The target is an angiopoietin-related protein 7-like protein from Pectinidae, the scallop family; the sequence used may be one domain of it.

Target sequence: MDGGWTVSVCDMDGGWTIIQQRLAGFTEFDQTWMNYKLGFGKPYEADFWLGNENIWRLTNAAGIQKPYTLRVELTSAEGETRFAEYGYFRIEDEYNGYRLVIGNYSGNAGDAMQTQNGTKFSTGNYDHAMIMNSNCALDRSGGWWFTDCNHANLNGAYKPGSGHNGIFWDTWKEAIDSIKEVRMMIRRGD

The starting binder is an antibody Fv, with each chain numbered sequentially: VH: QVQLVQSGAEVKKPGASVKVSCKASGYTFTSSVIHWVRQAPGQGLEWMGWINPSGGKTNFAQIFQGRVTLTRDTSISTAYMDLNRLKSDDTAVYYCARRFKEQNTGGGIIMDVWGAGTTVTVSS VL: DIQMTQSPSSLSASVGDRVTITCQASQDIAFMLNWYQQQPGKAPKLLIYDADNLHTGVPSRFSGSGSGTDFTFTISSLQPEDIGTYYCQQQYDKYTFGGGTKLEIK

Co-folded model of the target and the binder:
């Protein structure tokens, strides 16, 4: 893999590849476009983002006949867990802004990403959100598929209860509540 | 009507520090990042860093890390750049510039409004 | 860090000439390149953003093209007021400027 990451081999739980993890808060997620492309953090040890180029390659590999499933696992500050699954998940290439293609929701966390489908990725230095005179990625301290700076941002600041730039999934937890643990995982569908 | 007004010229000795101010008007100060860019005499533009006035978050070019401090006072819509341990090669014009996002299609984050610049001269 | 190499470092042209300036990035930066003009004694002014988009109020004789590592800036018919130094600037990672191209009128 370009970007120097190998993550799928160490997760034996049904062949899931972890693409994002928030467990300890030691990794800065307010990163540039280039770093979101290449990936950052420490896979298997701590928080990380796999890299948009790697996610694009995985979800668009030559000969793909079956969509990838995205599973999002969330743990609140109080210890309650919830999840969202999407029966199809991919992103487009860099020249198309790593656009999100997602659908076929199931789970108990609610579908916070529905309105973000079809949206290009934004970072603090390159914002694709459709809000005049606003920079959602800068305001929310992380790269994500922002529409109007709301709905979901799992790449927010790891500071529970501290403000508008926390980790959120609006169908369950708002930014001020900030989610304690996040894992985003993909698996080739069957 | 959007303006960035910078403080006046400074003359400093090697080893001193300088603080340049950048007062914003004509827009909501906390809605846009302020960049700092310098230009030594006869030389090109050099990006130093930015500050987000909303939360005070900063980012720096690697060569300035540890020497530059960026701050702001939201009550007077003013950003500040402090450069310490000055050397003669820090002699330059220092600009502040507003970051602006072009609308309609997203993308493009640009430095659309610039201050007139502040000349800092470091001489023994 | 991403390095930006501009060519030429200076040039001299006559009013009405077509002027071409190039900028090369040390790595692929997609389309994330801007062009600025700096007239003598003045602050820089944005001309082109995201490689080929004309900033509001900029005359149509200015244009940009390119992607990846190779970018071109063009003035289709040089005017007396176009004197100054032109800079490319990437925003793929941080905000590195090119070395500049000084444009003089013959």
């Amino acid at each position: 893999m370009d970007g120097g990451w190998t993550v799928s081999v160490c997760d034996m739980d049904g062949g899931w590849t972890i693409i994002q993890q928030r467990l300890a808060g030691f990794t800065e997620f307010d990163q540039t476009w280039m770093n979101y492309k290449l990936g950052f953090g420490k896979p298997y040890e701590a928080d990380f983002w796999l890299g948009n180029e790697n996610i694009w390659r995985l979800t668009n590999a030559a000969g793909i006949q079956k969509p990838y499933t995205l599973r999002v696992e969330l743990t609140s500050a109080e210890g309650e867990t919830r999840f969202a699954e999407y029966g199809y998940f991919r992103i487009e290439d860099e020249y198309n802004g790593y656009r999100l293609v997602i659908g076929n929701y199931s789970g108990n966390a609610g579908d916070a990403m529905q309105t973000q489908n079809g949206t290009k990725f934004s970072t603090g230095n390159y914002d694709h959100a459709m809000i005049m005179n606003s920079n959602c990625a800068l305001d929310r301290s992380g790269g994500w598929w922002f529409t109007d700076c709301n709905h979901a941002n799992l790449n927010g600041a790891y500071k529970p209860g501290s403000g508008h730039n926390g980790i959120f999934w609006d169908t369950w937890k708002e930014a001020i509540d900030s989610i304690k643990e996040v894992r985003m995982m993909i698996r080739r569908g069957d | 009507q959007v303006q960035l007004v910078q403080s006046g010229a400074e003359v400093k000795k090697p080893g001193a520090s300088v603080k340049v101010s950048c007062k914003a008007s004509g827009y909501t100060f906390t809605s846009s990042v302020i960049h700092w860019v310098r230009q030594a005499p006869g030389q090109g533009l050099e990006w130093m860093g930015w500050i987000n006035p909303s939360g005070g978050k900063t980012n720096f070019a690697q060569i300035f890390q540890g020497r530059v401090t960026l701050t702001r006072d939201t009550s007077i819509s003013t950003a500040y750049m402090d450069l310490n341990r000055l050397k003669s090669d820090d002699t330059a014009v220092y600009y502040c510039a507003r970051r602006f996002k072009e609308q309609n299609t997203g993308g493009g984050i640009i430095m659309d409004v610039w201050g007139a610049g502040t000349t800092v001269t470091v001489s023994s | 860090d991403i390095q930006m190499t501009q060519s030429p470092s200076s040039l001299s042209a006559s009013v009405g000439d077509r002027v071409t300036i190039t900028c090369q990035a040390s790595q692929d930066i997609a389309f994330m390149l801007n062009w600025y003009q700096q007239q003598p004694g003045k602050a820089p002014k944005l001309l082109i953003y995201d490689a080929d988009n004309l900033h509001t109020g900029v005359p149509s004789r200015f244009s940009g093209s390119g992607s990846g590592t190779d970018f071109t800036f063009t003035i289709s018919s040089l005017q007396p007021e176009d004197i100054g130094t032109y800079y490319c600037q990437q925003q793929y990672d941080k905000y590195t400027f090119g070395g500049g191209t000084k444009l003089e009128i013959k």

The structures and the effect of every mutation are computed, read from modelled complexes rather than measured, so whether any of these designs binds in reality is unknown.

The first variant combines three mutations: VH arginine 99 to lysine, VH lysine 101 to histidine and VL methionine 32 to tryptophan. Together they likely disfavor complex formation, and the predicted loss is large. In the starting design, VH Lys101 forms a salt bridge with target Asp127 and its side chain hydrogen-bonds to the backbone of Ala129 and Ile131. VL Met32 lies against target Trp33 and Tyr126, while VH Arg99 only grazes Asn135 and Leu138. The variant's complex is not modelled with confidence, so no new contacts can be read. Histidine is shorter than lysine and less reliably charged, which may weaken the pairing with Asp127, but the three mutations cannot be separated. The starting design remains the reference.

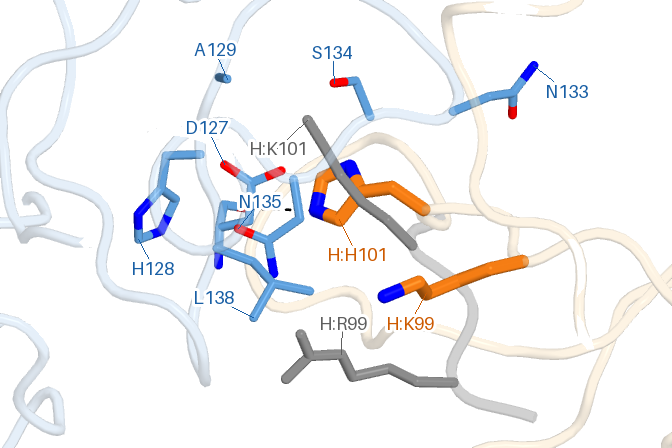
VH lysine 101 to histidine and VH arginine 99 to lysine, with the old side chains in gray, the new ones in orange and target residues including Asp127, Ala129, Asn135 and Leu138 in blue. Only one of the repeated predictions is pictured each time, with dashes for its possible hydrogen bonds; the text goes by what most predictions agree on, which may be fewer bonds.

The next variant changes VH glycine 108 to lysine. Should this mutation be adopted, the target is predicted to be held far more weakly. Gly108 sits in CDR-H3 and makes only slight contact with target Tyr126. No dependable placement is predicted for the lysine. Glycine has no side chain, whereas lysine brings a long, charged one; a plausible inference is that this part of the loop has no room for it. The reference keeps Gly108.

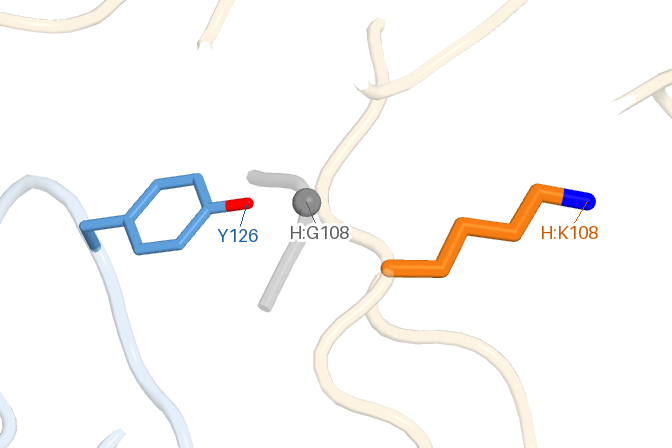
VH glycine 108 to lysine, shown with target Tyr126.

One position along, VH isoleucine 109 is changed to leucine. Were the binder to take on this mutation, the expected result would be an improvement in binding. Both side chains rest against target Asn125, and the only other recorded difference is a loss: VH Val33 no longer packs against target Leu138. Isoleucine and leucine are equally large and equally nonpolar, differing only in where they branch. A better fit of the leucine shape is possible, but the contacts do not show why the prediction improves. Leu109 is carried forward in the new reference.

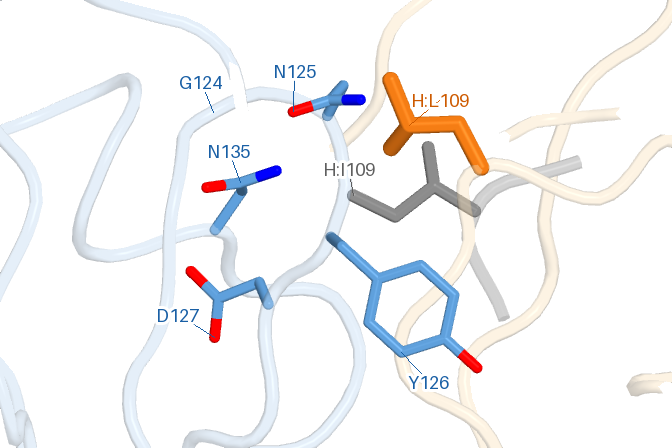
VH isoleucine 109 to leucine, shown with target Gly124, Asn125, Tyr126, Asp127 and Asn135.

In the light chain, VL tyrosine 92 is changed to isoleucine. This mutation may render the binder, relative to the running best, far less potent at binding the target, according to the model. Tyr92 lies in CDR-L3 against target Trp33 and Met34, hydrogen-bonds to Lys37 and Glu94, and uses its own backbone to hydrogen-bond to Asn125. Isoleucine can still offer a nonpolar surface but has no polar group in its side chain to replace the bonds to Lys37 and Glu94. That may contribute to the loss, though the new complex is not placed confidently enough to confirm it. Tyr92 stays in the reference.

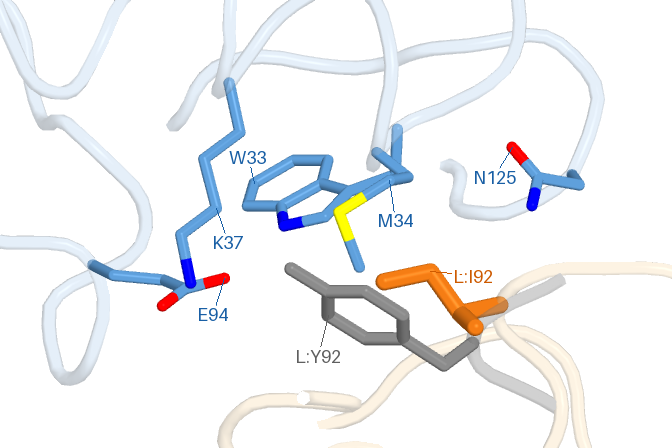
VL tyrosine 92 to isoleucine, shown with target Trp33, Met34, Lys37, Glu94 and Asn125.

A paired variant changes VL phenylalanine 31 to tryptophan and VL lysine 94 to tyrosine. The pair likely favors complex formation. Phe31, in CDR-L1, packs against target Tyr95 and Tyr126; Trp31 keeps both contacts, reaches Glu94 as well and gains a hydrogen bond to Tyr126. Lys94 has no lasting contact with the target, while Tyr94 lightly touches Thr32. Nearby, VL Asp93 gains a hydrogen bond to Thr32, and VL Gln91 gives up its packing on Tyr126. Tryptophan is larger than phenylalanine and, unlike it, can hydrogen-bond, which may suit this aromatic and polar patch. The share owed to each mutation remains unknown. Both enter the reference.

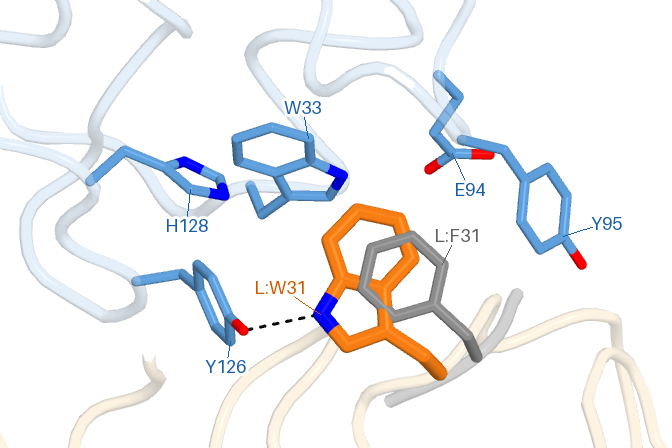
VL phenylalanine 31 to tryptophan, shown with target Trp33, Glu94, Tyr95, Tyr126 and His128.

Attention returns to CDR-H3, where VH phenylalanine 100 is changed to glutamine. Should this mutation be adopted, the target is predicted to be held about equally tightly. Phe100 only brushes target Asn133, and Gln100 has no steady contact at all. Replacing a large aromatic side chain with a smaller polar one costs little here, probably because the original contributes little contact. The variant is not carried forward.

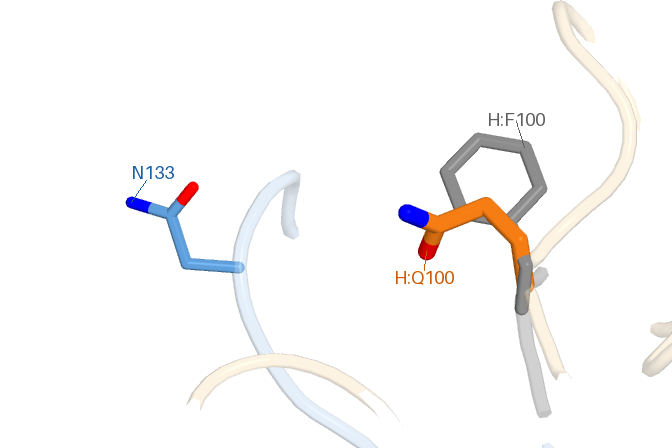
VH phenylalanine 100 to glutamine, shown with target Asn133.

The following variant changes VH glutamate 102 to valine. Were the binder to take on this mutation, the expected result would be essentially no change in binding. Neither the charged glutamate nor the nonpolar valine makes steady contact with the target. The simplest inference is that this side chain lies outside the working interface, so its chemistry matters little to the prediction. Glu102 remains in the reference.

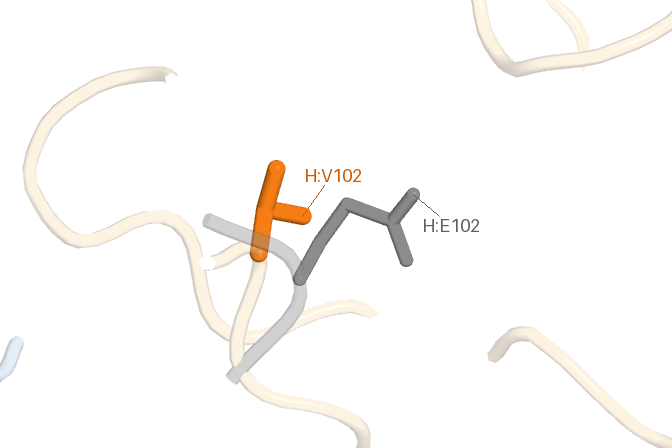
VH glutamate 102 to valine, with no target residue close enough to be drawn.

Two heavy-chain mutations come next: VH serine 54 to arginine and VH glutamine 103 to lysine. The pair may render the binder, relative to the running best, about equally potent at binding the target, as far as the model can tell. Ser54 has no steady partner, whereas Arg54 forms a salt bridge with target Asp139. Gln103 likewise lacks a lasting contact, and Lys103 just touches Met132. Opposite charges explain the new pairing with Asp139, but the contacts do not reveal why it brings no overall gain. Neither mutation is kept.

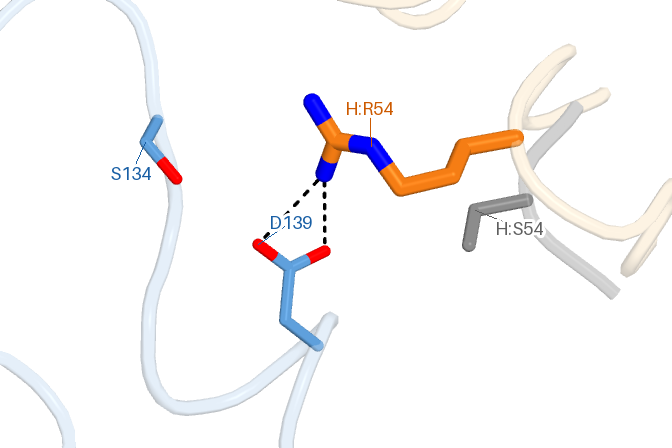
VH serine 54 to arginine, shown with target Ser134 and Asp139.

In CDR-L2, VL aspartate 50 is changed to glycine. This mutation likely disfavors complex formation, with a plain predicted loss. Asp50 packs against target Tyr126 and hydrogen-bonds to it; Gly50 retains only a faint touch. VL Gln91 packs on Tyr126 in the variant, but VH Trp50 loses its packing on target Leu138. Since glycine has no side chain, it cannot replace the aspartate's hydrogen bond, a likely reason for the decline. Asp50 is retained.

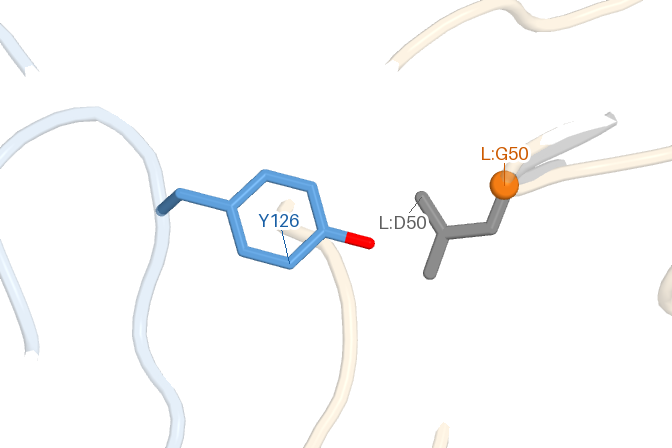
VL aspartate 50 to glycine, shown with target Tyr126.

A triple variant changes VH valine 33 to tryptophan, VH phenylalanine 100 to serine and VH lysine 101 to arginine. Should these mutations be adopted together, the target is predicted to be held far more weakly. In the reference, Val33 lightly touches target Leu138 and Phe100 lightly touches Asn133. Lys101 pairs with Asp127 and hydrogen-bonds through its side chain to the backbone of Ala129 and Ile131. None of the replacements has a trustworthy modelled position. Arginine preserves the positive charge at 101, so loss of charge does not explain the result; tryptophan's much greater bulk at 33 is one possible cause, but the variant does not isolate it. The reference stands.

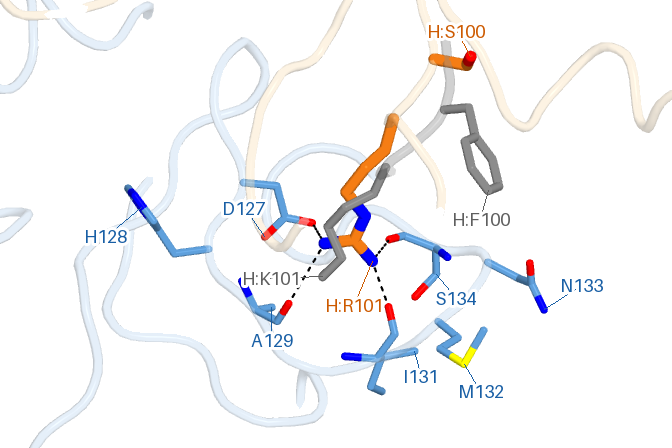
VH lysine 101 to arginine and VH phenylalanine 100 to serine, shown with target residues including Asp127, Ala129, Ile131 and Asn133.

Another variant joins VH asparagine 104 to aspartate with VL glutamine 91 to tyrosine. Were the binder to take on both mutations, the expected result would be a large loss of binding. Yet the visible changes are small. Asp104 touches target Met130 as lightly as Asn104 does. Tyr91 keeps the backbone hydrogen bond to target Asn125 and adds packing on Tyr126, while VL Asp50 loses its own packing on Tyr126. These contacts do not account for so large a drop, nor do they show which mutation is responsible. Asn104 and Gln91 are both retained.

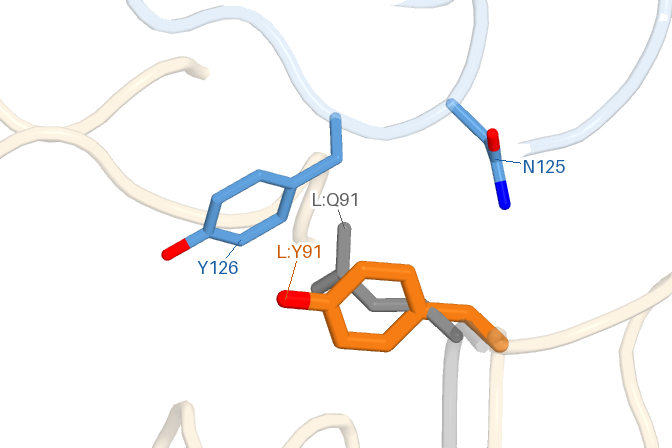
VL glutamine 91 to tyrosine, shown with target Asn125 and Tyr126.

Three light-chain mutations are then combined: VL aspartate 28 to glutamate, VL tyrosine 92 to valine and VL tyrosine 94 to serine. The set may render the binder, relative to the running best, far less potent at binding the target, by the model's estimate. Asp28 hydrogen-bonds to target Tyr95, and Tyr94 lightly touches Thr32. Tyr92 packs on Trp33, Met34 and Glu94, hydrogen-bonds to Lys37 and Glu94, and makes backbone hydrogen bonds to Met34 and Asn125. The new arrangement is too uncertain to read. Valine and serine are much smaller than tyrosine and may leave part of the surface uncovered, but the contributions cannot be divided. All three original residues stay.

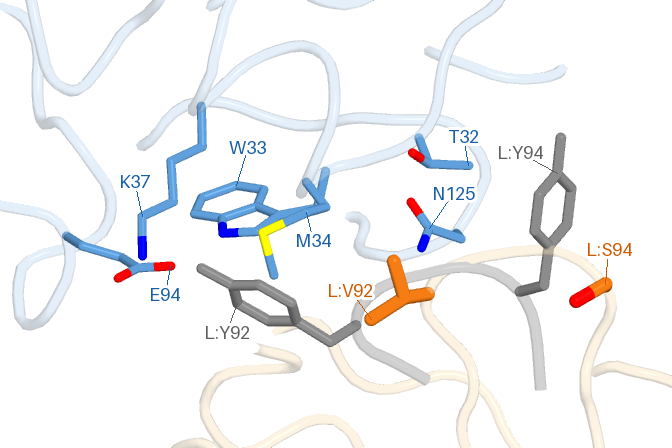
VL tyrosine 92 to valine and VL tyrosine 94 to serine, shown with target Thr32, Trp33, Met34, Lys37, Glu94 and Asn125.

The next variant changes VH lysine 101 to threonine, VH glutamine 103 to lysine and VL tyrosine 92 to isoleucine. Together these mutations likely favor complex formation. Thr101 gives up the salt bridge to target Asp127 and the bonds to the backbone of Ala129 and Ile131, leaving a light touch on Asn133. Lys103, like Gln103, has no steady contact. Ile92 loses the side-chain hydrogen bonds to Lys37 and Glu94 but keeps its packing on Trp33 and Met34 and its backbone bonds to Met34 and Asn125. VH Trp50 also stops packing on Leu138. Nonpolar isoleucine is compatible with Trp33 and Met34, but the contacts do not explain a gain. Isoleucine 92 alone fares far worse in the earlier reference, so its effect appears to depend on the surrounding mutations. All three changes enter the reference.

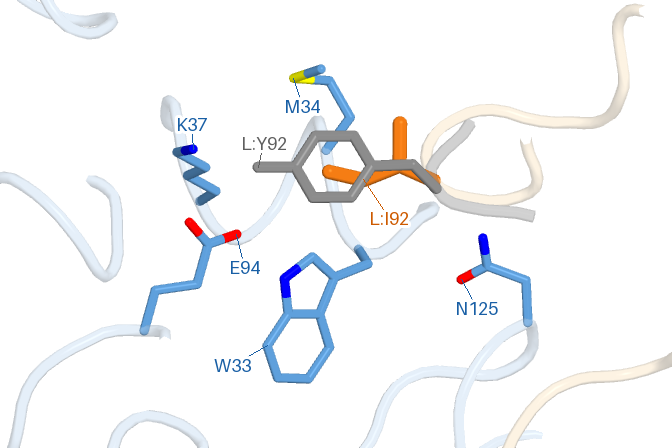
VL tyrosine 92 to isoleucine, shown with target Trp33, Met34, Lys37, Glu94 and Asn125.

From this reference, VH glycine 107 is changed to alanine and VL tryptophan 31 to phenylalanine. Should both mutations be adopted, the target is predicted to be held far more weakly. Gly107 shares a backbone-to-backbone hydrogen bond with target Asp127. Trp31 packs on Glu94, Tyr95 and Tyr126 and hydrogen-bonds to Tyr126. Phenylalanine cannot supply that last bond, which may contribute, but the variant has no reliably modelled interface and does not separate the two changes. Gly107 and Trp31 remain.

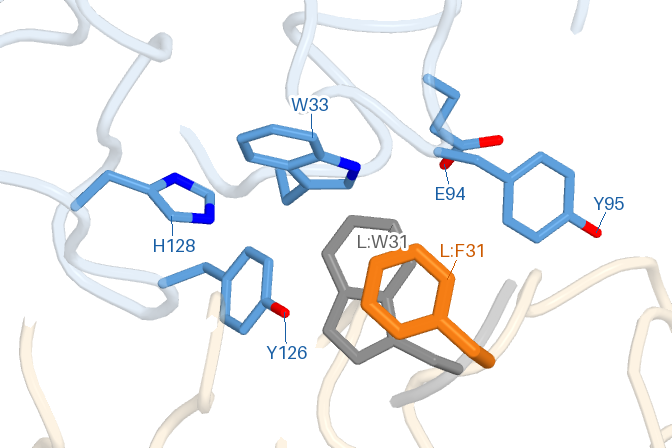
VL tryptophan 31 to phenylalanine, shown with target Trp33, Glu94, Tyr95, Tyr126 and His128.

Finally, VL isoleucine 92 is changed to leucine. Were the binder to take on this mutation, the expected result would be a large loss of binding. Ile92 packs on target Trp33 and Met34 and makes backbone hydrogen bonds to Met34 and Asn125; the position of Leu92 is not confidently predicted. The two side chains match in size and polarity and differ in branching, so the prediction is probably sensitive to shape here. Ile92 is kept.

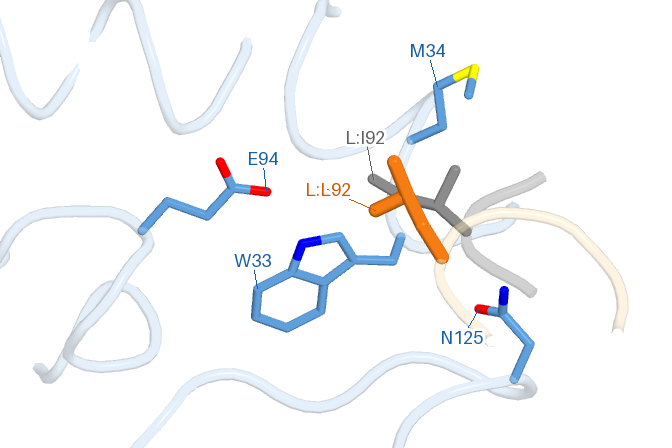
VL isoleucine 92 to leucine, shown with target Trp33, Met34, Glu94 and Asn125.

The overall best is therefore the reference that combines VH Thr101, Lys103 and Leu109 with VL Trp31, Ile92 and Tyr94. It is predicted to be far better than the starting design, and its modelled interface is confident.

Final binder: VH: QVQLVQSGAEVKKPGASVKVSCKASGYTFTSSVIHWVRQAPGQGLEWMGWINPSGGKTNFAQIFQGRVTLTRDTSISTAYMDLNRLKSDDTAVYYCARRFTEKNTGGGLIMDVWGAGTTVTVSS VL: DIQMTQSPSSLSASVGDRVTITCQASQDIAWMLNWYQQQPGKAPKLLIYDADNLHTGVPSRFSGSGSGTDFTFTISSLQPEDIGTYYCQQQIDYYTFGGGTKLEIK

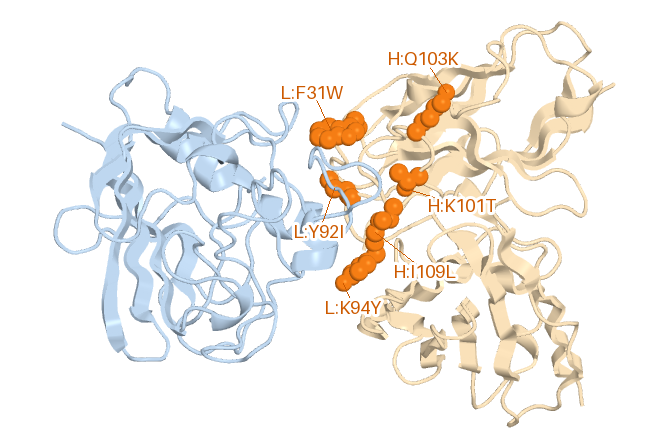
The whole final complex, with the target in pale blue, the binder in pale orange and the side chains that differ from the start as orange spheres.

The predictions favor a binder whose light chain covers target Trp33, Met34, Glu94, Tyr95 and Tyr126. At VL 31, a large aromatic side chain that can also hydrogen-bond looks suitable, although tryptophan is only ever tested alongside other changes. At VL 50, aspartate is favored for its hydrogen bond to Tyr126, and glycine is best avoided. VL 92 needs a side chain that packs on Trp33 and Met34 while its backbone bonds to Met34 and Asn125. Isoleucine serves in the final setting but not in the earlier one, and leucine is disfavored, so being nonpolar is not enough.

In the heavy chain, leucine is favored at 109 beside Asn125. Glycine at 108 should not give way to lysine, and glycine at 107 is prudent to keep for its backbone bond to Asp127, though alanine there is never tested alone. VH Lys57 suits the acidic pair Glu28 and Asp30, while VH Val33 and Asn52 pack on Leu138; of these, only position 33 is varied, and only in combination. A salt bridge from VH 101 to Asp127 appears dispensable, since threonine is accepted there in the best design. Side chains at VH 100 and 102 offer little leverage, and an added charge pair with Asp139 brings no predicted benefit. Above all, the predictions favor testing changes in their final setting: a contact gained does not guarantee a better binder, nor does a contact lost rule one out.